Mutating a minibinder against a Dyella DUF4189 protein

The binder covered a surface of the DUF4189 domain-containing protein from Dyella where a helix lay beside an exposed strand. The strand offered backbone hydrogen bonds, and next to it ran a patch of nonpolar side chains with charged residues at its margins. All structures and binding changes described here were computed, and none was measured in a laboratory.

Target sequence: MNKNMIKWIIGATLLLVTTLTHAQAGPCPPGMSEYPGSNGIPSCGPLRSDYEQPKGYWADQWAAVARSNNGTDGFALDQPNEETAKQASLENCTVMGGTQCAVEVTYKNTCIAVAKGVDEAGQAHSTISTAGTPRGAMKEALKTCKKTSEKHSCQLSGIACGLPKWVSY

Starting binder, 63 residues: SRGAELIILDENIFRVVGRDFVYEFEFDPETNLYTETDLADEDKTEYILTPQAAKSLVDWLLQ

Modelled complex:
Amino acid sequence: MNKNMIKWIIGATLLLVTTLTHAQAGPCPPGMSEYPGSNGIPSCGPLRSDYEQPKGYWADQWAAVARSNNGTDGFALDQPNEETAKQASLENCTVMGGTQCAVEVTYKNTCIAVAKGVDEAGQAHSTISTAGTPRGAMKEALKTCKKTSEKHSCQLSGIACGLPKWVSY
Amino acid sequence: SRGAELIILDENIFRVVGRDFVYEFEFDPETNLYTETDLADEDKTEYILTPQAAKSLVDWLLQ
């Protein structure tokens, strides 16, 4: 993940901590803005800045998992919308030899990891987890797999990301 | 692209190298599985991946 994307993910939280300053013309001192107050008395507070315009936007991207009845999965990554992610996952499931493929999940703006394992009774289990990075999703999927399966049987069987894409004007 | 580079070490070993990571993938033909390790990570955590999972991860990193 590049530093700009990290700042975006953390930035929603950090905007609440940033060094916003106050300015207001009128009854407030320089450096403050007027806000509605109690009993009709105005209050003074932080400056508002609205002169910065974005030079682009973050477009959603989608990932999907399709499952078959014969144990093959299909994955879609970096799709522009949910419907294309569904269609790509189904196509990939079929191309990989899956039969009766059906979409199990779609997610936007995350990574999906699938882990598979076998319990003490020999029964197969599958776990799907999400996280903001592929390795984060891999870690969570294996952690969950080890709760329900023999830990030596757990392996990652799929990884698919759809993370936001910067689109410049 | 994410800036990662693919480096082939031999028939069954390759690396995907980015600014903050060095992922080494080793294929075991007896199990048909990959072991992935981040060589830049102090803990050297290993992940076991099917060929499909390894391909998906590598493709995504190289975009």

At the start, binder Ile48 and Thr50 paired their backbones with target Leu156, while binder Tyr47, Leu49, Ala53, Leu57 and Trp60 covered the nonpolar patch. Salt bridges joined binder Arg2 to target Asp78 and binder Glu36 to target Arg135. Each step mutated the best binder so far, called the reference, and was compared with it.

Step 1, Ala53 to His, was predicted to be highly deleterious. The alanine methyl, on the binder's helix, had rested against target Ser157, Gly158 and Ile159, and the variant could not be placed reliably. An imidazole ring probably needed more room than this close approach allowed.

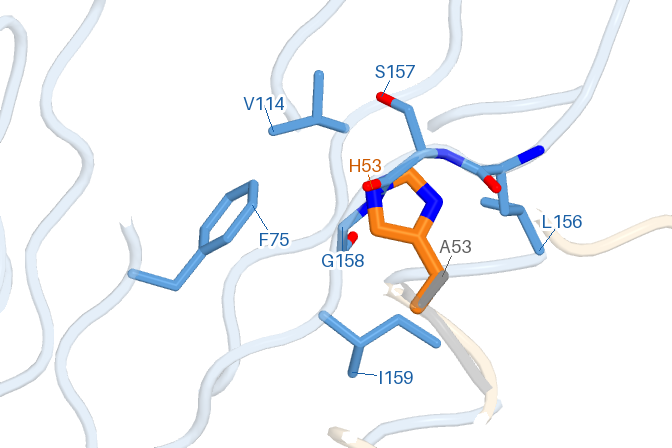
Ala53 to His, overlaid on the earlier pose near target Ser157, Gly158 and Ile159, with the old side chain gray, the new one orange and target residues blue. Only one of the repeated predictions is pictured each time, with dashes for its possible hydrogen bonds; only those that persist from model to model count as bonds in the text.

Step 2 changed Ala53 to Asn, and predicted binding was much weaker. Again no dependable complex emerged. Even a modest amide may have been too bulky, or too costly to strip of water, against the target strand.

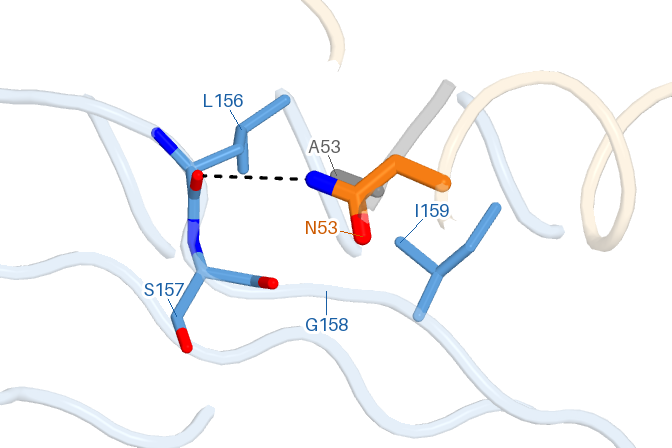
Ala53 to Asn beside target Leu156, Ser157, Gly158 and Ile159.

In step 3, Gln52 to Tyr was predicted to be neutral. On the binder's helix, glutamine had touched target Phe75 and hydrogen-bonded to the backbone of target Asp73. Tyrosine kept the Phe75 contact, bonded to that residue's backbone instead and reached target Met96. The trade appeared even, and it was not carried forward.

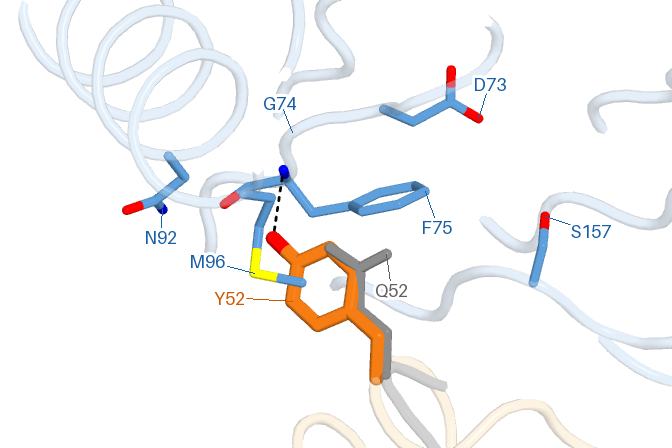
Gln52 to Tyr with target Asp73, Phe75 and Met96.

Step 4 combined Gln52 to Phe with Ala53 to Val and was computed to be unfavorable. Phenylalanine lay against target Phe75 and Gly158 without glutamine's hydrogen bond, while valine met target Gly158 and Ile159 but not Ser157. The binder shifted, losing the contacts of its Ile48 backbone and Leu49 with target Leu156, and of its Leu33 with target Gln155. Loosened strand pairing may have been the cost, though neither mutation could be blamed alone.

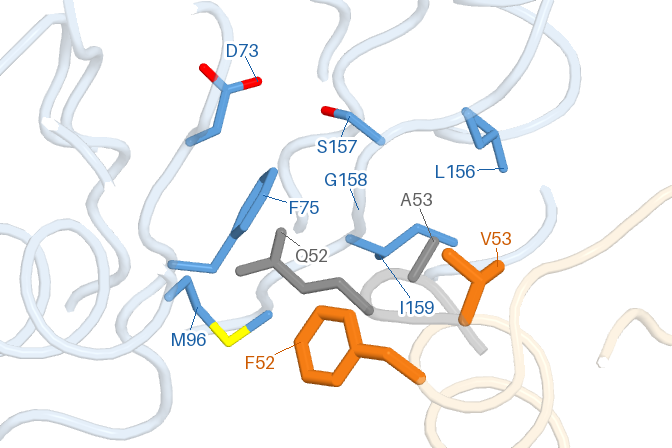
Gln52 to Phe and Ala53 to Val near target Phe75, Ser157, Gly158 and Ile159.

Leu57 to Lys, in step 5, was predicted to be very harmful. Leucine had reached from the binder's helix to target Pro134, Met138 and Ile159, whereas the lysine variant found no convincing placement. Burying a charge among these nonpolar groups was the likely problem.

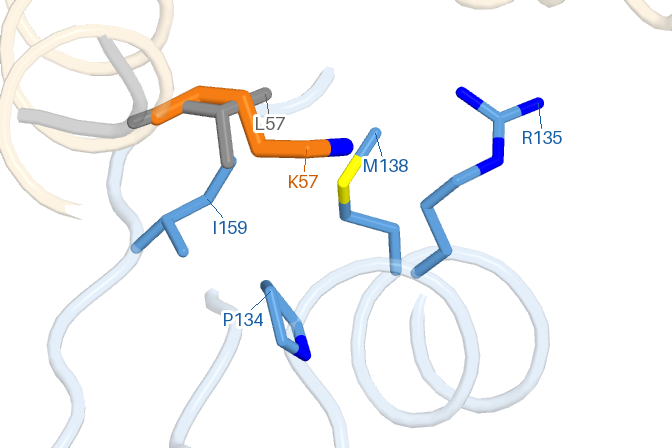
Leu57 to Lys, overlaid on the earlier pose, with target Pro134, Met138 and Ile159.

Step 6, Ala53 to Thr, was computed to be strongly unfavorable. Alanine's fit against the target strand gave way to an uncertain binding mode. Threonine is small but branches close to the backbone, so this result added to the impression of a cramped site.

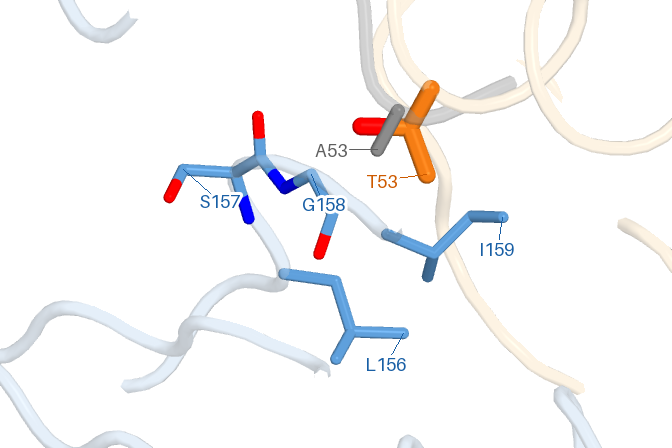
Ala53 to Thr alongside target Leu156 through Ile159.

With Leu33 to Tyr in step 7, predicted binding was weaker. This binder strand position had leaned on target Gln155. Tyrosine kept that contact and added a hydrogen bond to it, and binder Ser56 gained one to the backbone of target Ile159. These gains left the decline unexplained.

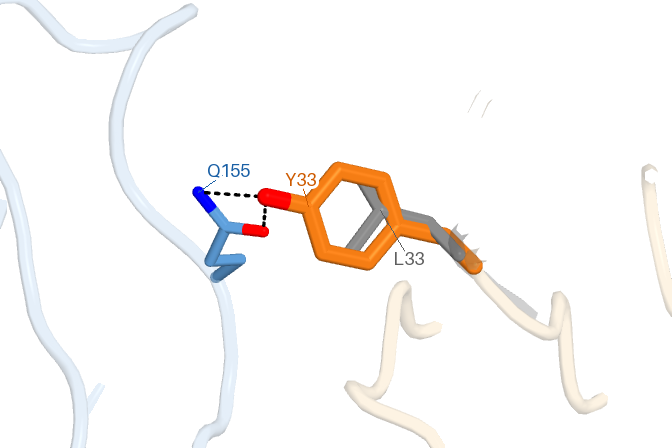
Leu33 to Tyr next to target Gln155.

Step 8, Leu33 to Phe, was predicted to be deleterious. Phenylalanine touched target Gln155 just as leucine had, so the contacts offered no reason. Taken with tyrosine, it suggested that an aromatic ring suited the position less well, with or without a hydroxyl.

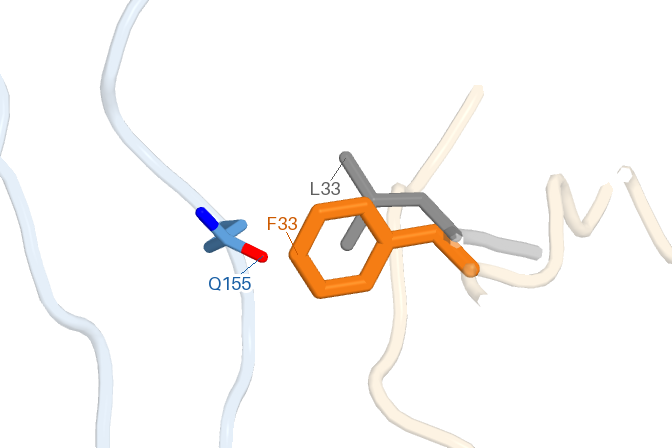
Leu33 to Phe next to target Gln155.

Step 9 paired Tyr47 to Met with Ala53 to Asp and was predicted to be harmful. From the binder's pairing strand, tyrosine had spanned target Arg135, Met138, Leu142 and Leu156, whereas methionine reached only Arg135 and Lys139. In a shifted pose, the aspartate met target Met138 and the backbone of Leu156. Binder Glu36 and Thr45 gained contacts with target Arg135, but the same strand contacts were lost as in step 4. That loss plausibly outweighed the gains, although the two mutations' effects could not be separated.

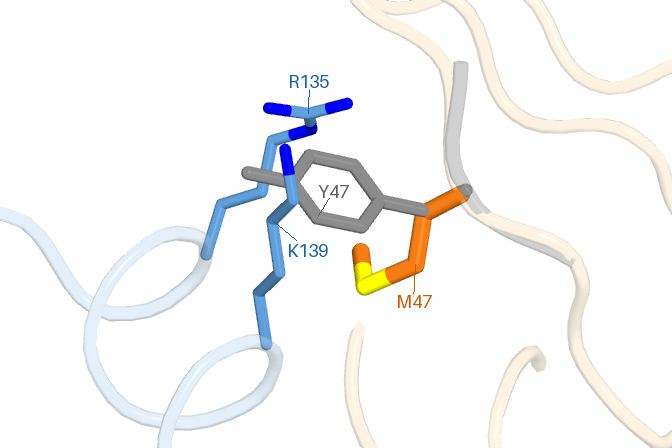
Tyr47 to Met near target Arg135 and Lys139, with the old binder overlaid on the new pose.

In step 10, Trp60 to Lys made predicted binding far weaker. The indole, on the binder's helix, had covered target Leu77, Pro134, Cys161 and Leu163, and no trustworthy pose remained without it. A slender, charged chain presumably could not replace so broad a nonpolar face.

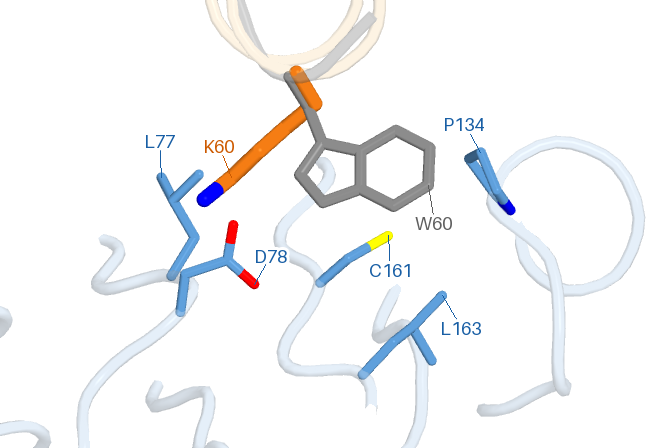
Trp60 to Lys, overlaid on the earlier pose, with target Leu77, Pro134, Cys161 and Leu163.

Step 11, Ser56 to Trp, was predicted to be severely deleterious. This helix serine had only grazed target Ile159, and the variant's placement was unreliable. Light contact did not necessarily mean spare room, and the indole may have held the helix off the target.

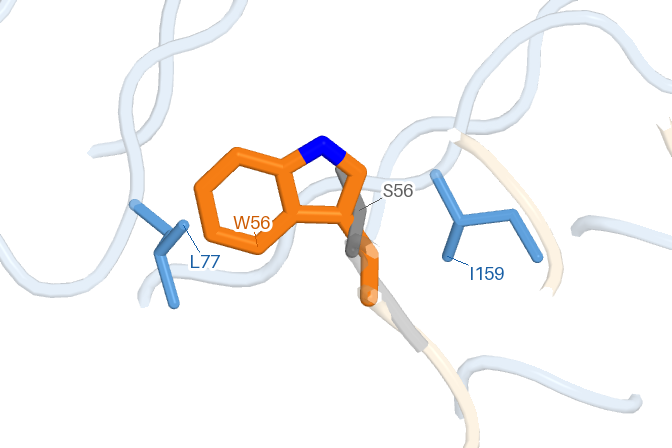
Ser56 to Trp near target Leu77 and Ile159.

Arg2 to Phe, in step 12, was computed to be highly unfavorable. The salt bridge from this binder loop to target Asp78 disappeared, and the ring found no lasting partner. Target Ile159 also lost its contact with binder Leu57 while gaining packing and a hydrogen bond from binder Ser56. Loss of the charge pair was the simplest explanation.

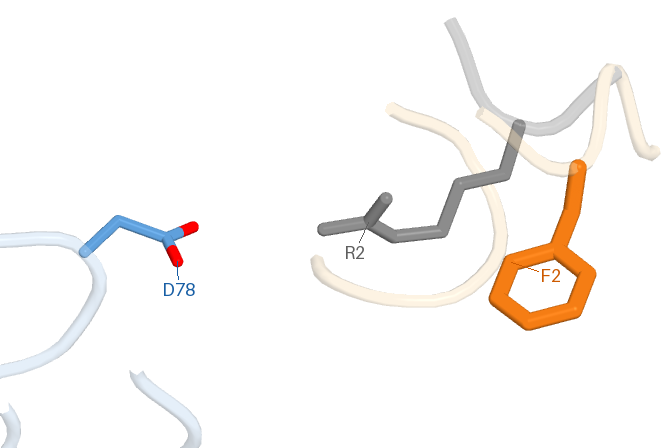
Arg2 to Phe with target Asp78.

Step 13 changed Tyr47 to Arg and was predicted to be very harmful. No credible complex was obtained. The mutation removed a ring from target Met138 and Leu142 and would have put a positive charge near target Arg135 and Lys139, so both poorer packing and repulsion may have contributed.

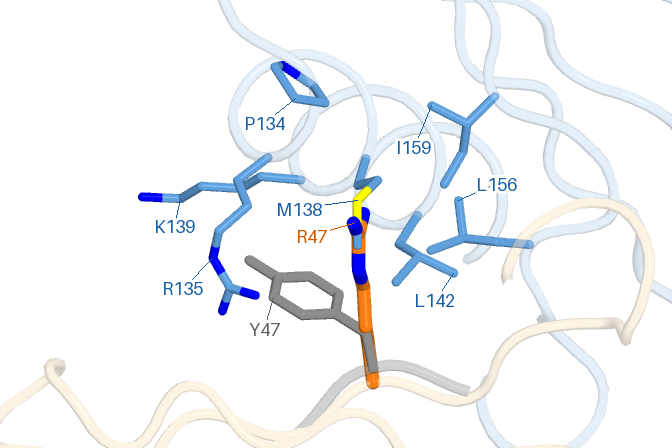
Tyr47 to Arg, overlaid on the earlier pose, with target Arg135, Met138, Lys139 and Leu142.

After Arg2 to Trp in step 14, predicted binding was much weaker. The binder moved, the bridge to target Asp78 was gone, and tryptophan made no persistent contact. Both aromatic replacements thus pointed to the value of a positive partner for that aspartate.

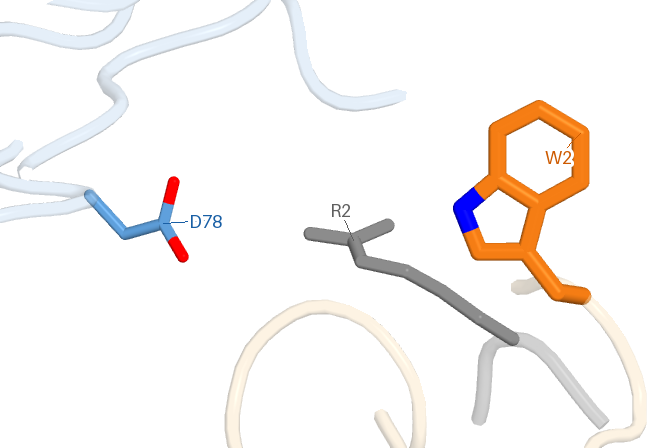
Arg2 to Trp with target Asp78.

Step 15 introduced Tyr47 to Trp and Ser56 to Arg, a pair computed to be strongly unfavorable. Tyrosine's packing on the target helix and serine's light touch on target Ile159 gave way to an ill-defined complex. Both side chains grew, so crowding was possible at either site.

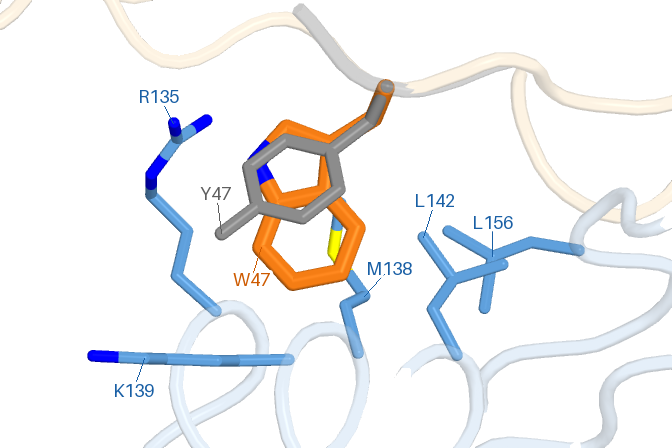
Tyr47 to Trp, overlaid on the earlier pose, with target Arg135, Met138, Leu142 and Leu156.

Step 16, Thr45 to Glu, was predicted to be beneficial. Threonine, in a binder loop, had just brushed target Arg135, and glutamate lay at the fringe of both Arg135 and Lys139. No salt bridge was evident, but attraction between opposite charges acts at a distance and could explain the gain. This variant became the reference.

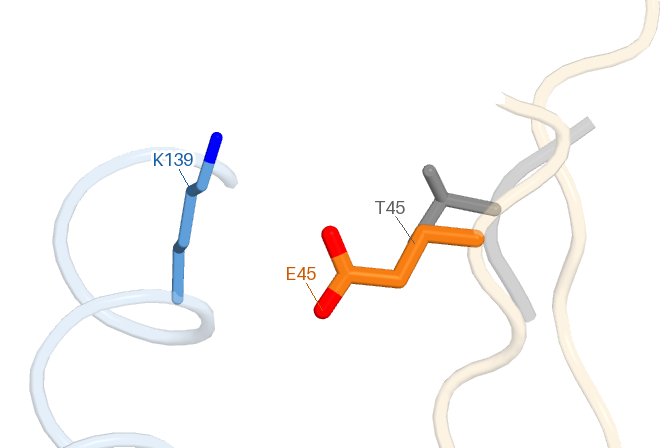
Thr45 to Glu near target Lys139.

Step 17 added Leu57 to Met and Gln63 to Arg, and predicted binding was stronger. Methionine kept leucine's contacts with target Pro134, Met138 and Ile159 and also reached Arg135. At the binder's C terminus, glutamine had only skimmed target Leu77 and Asp78, whereas arginine formed a salt bridge with Asp78 and binder Arg2 gave its bridge up.

The pose shifted as well. Binder Tyr23 gained a hydrogen bond to target Arg135, binder Thr50 gained one to the backbone of target Leu156, and binder Leu49 reached target Met138, while binder Tyr47 left target Arg135 and Leu156. The flexible nonpolar chain, the relocated charge pair or both may have helped. Both mutations joined Glu45 in the reference.

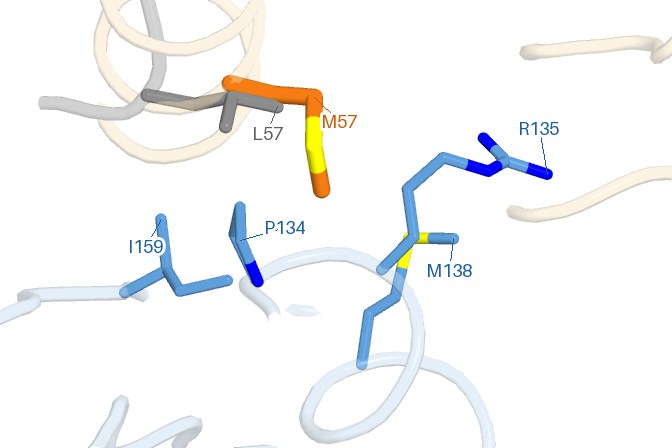
Leu57 to Met among target Pro134, Arg135, Met138 and Ile159.

In step 18, Asp38 to Asn was predicted to be highly deleterious. The aspartate, on a binder strand, had made only marginal contact with target Arg135, and asparagine made none that persisted. Because the swap removed a charge with little change in shape, it suggested an electrostatic role larger than the slight contact implied.

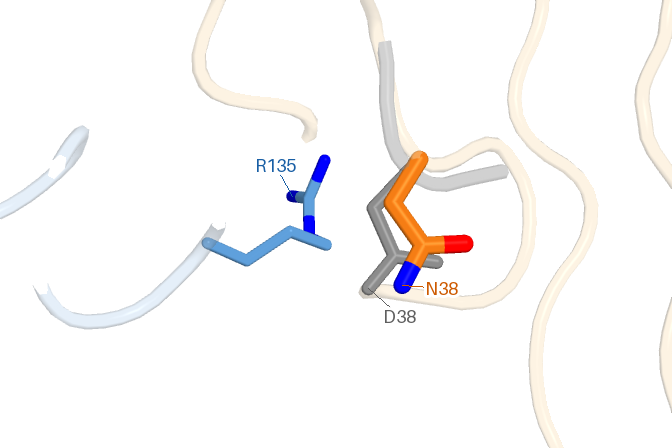
Asp38 to Asn near target Arg135.

Step 19, Leu49 to Met, was computed to be favorable. On the pairing strand, leucine had touched target Met138 and Leu156. Methionine retained only Leu156, and binder Thr50 lost its recently gained hydrogen bond to that residue. The contacts did not account for the improvement. The mutation was kept.

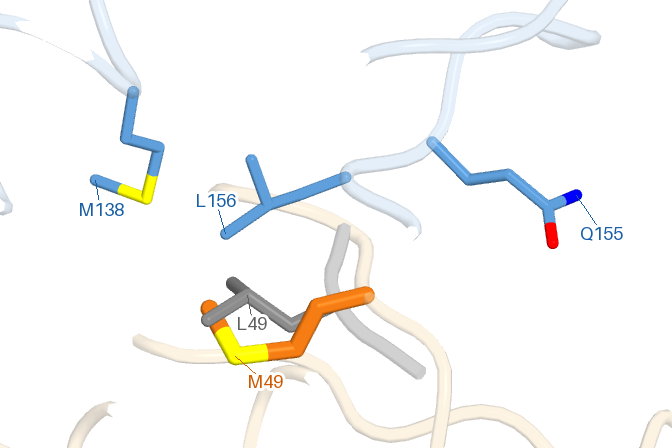
Leu49 to Met with target Met138, Gln155 and Leu156.

The best design carried Thr45 to Glu, Leu49 to Met, Leu57 to Met and Gln63 to Arg. Its predicted binding was much stronger than that of the starting binder, and its interface was modelled with confidence.

Final sequence: SRGAELIILDENIFRVVGRDFVYEFEFDPETNLYTETDLADEDKEEYIMTPQAAKSMVDWLLR

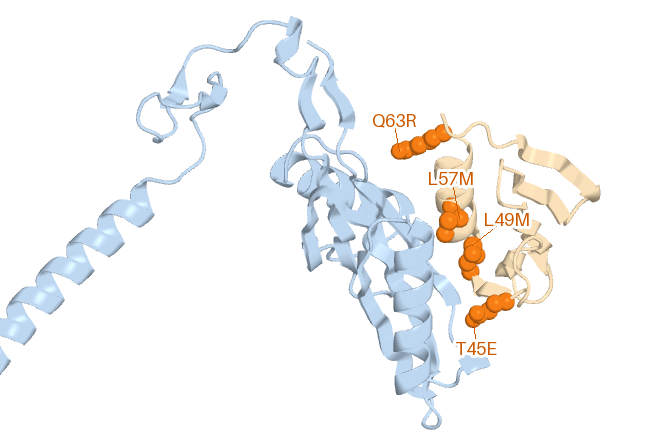
The final complex, with the target pale blue, the binder pale orange and side chains that differ from the start as orange spheres.

Overall, the predictions favored a binder that paired the backbones of its Ile48 and Thr50 with target Leu156 and covered the neighboring surface with nonpolar side chains. Among those tried, the preferred binder residues were tyrosine at 47 against the target helix, methionine at 49 on target Leu156, methionine at 57 (tested only together with Arg63) over target Pro134, Met138 and Ile159, and tryptophan at 60 over target Pro134 and Cys161. Small residues, alanine at 53 and serine at 56, were favored where the binder's helix passed the target strand. Binder position 33 did best as leucine, while 52 accepted glutamine or tyrosine.

Around that core, the predictions favored complementary charge: acidic binder residues at 36, 38 and 45 toward target Arg135 and Lys139, binder Tyr23 against Arg135, and an arginine for target Asp78, supplied first from position 2 and later from 63. They argued against enlarging binder positions 53 or 56, placing positive charges at 47, 57 or 60, putting aromatic rings at 2 or 33, and neutralizing Asp38.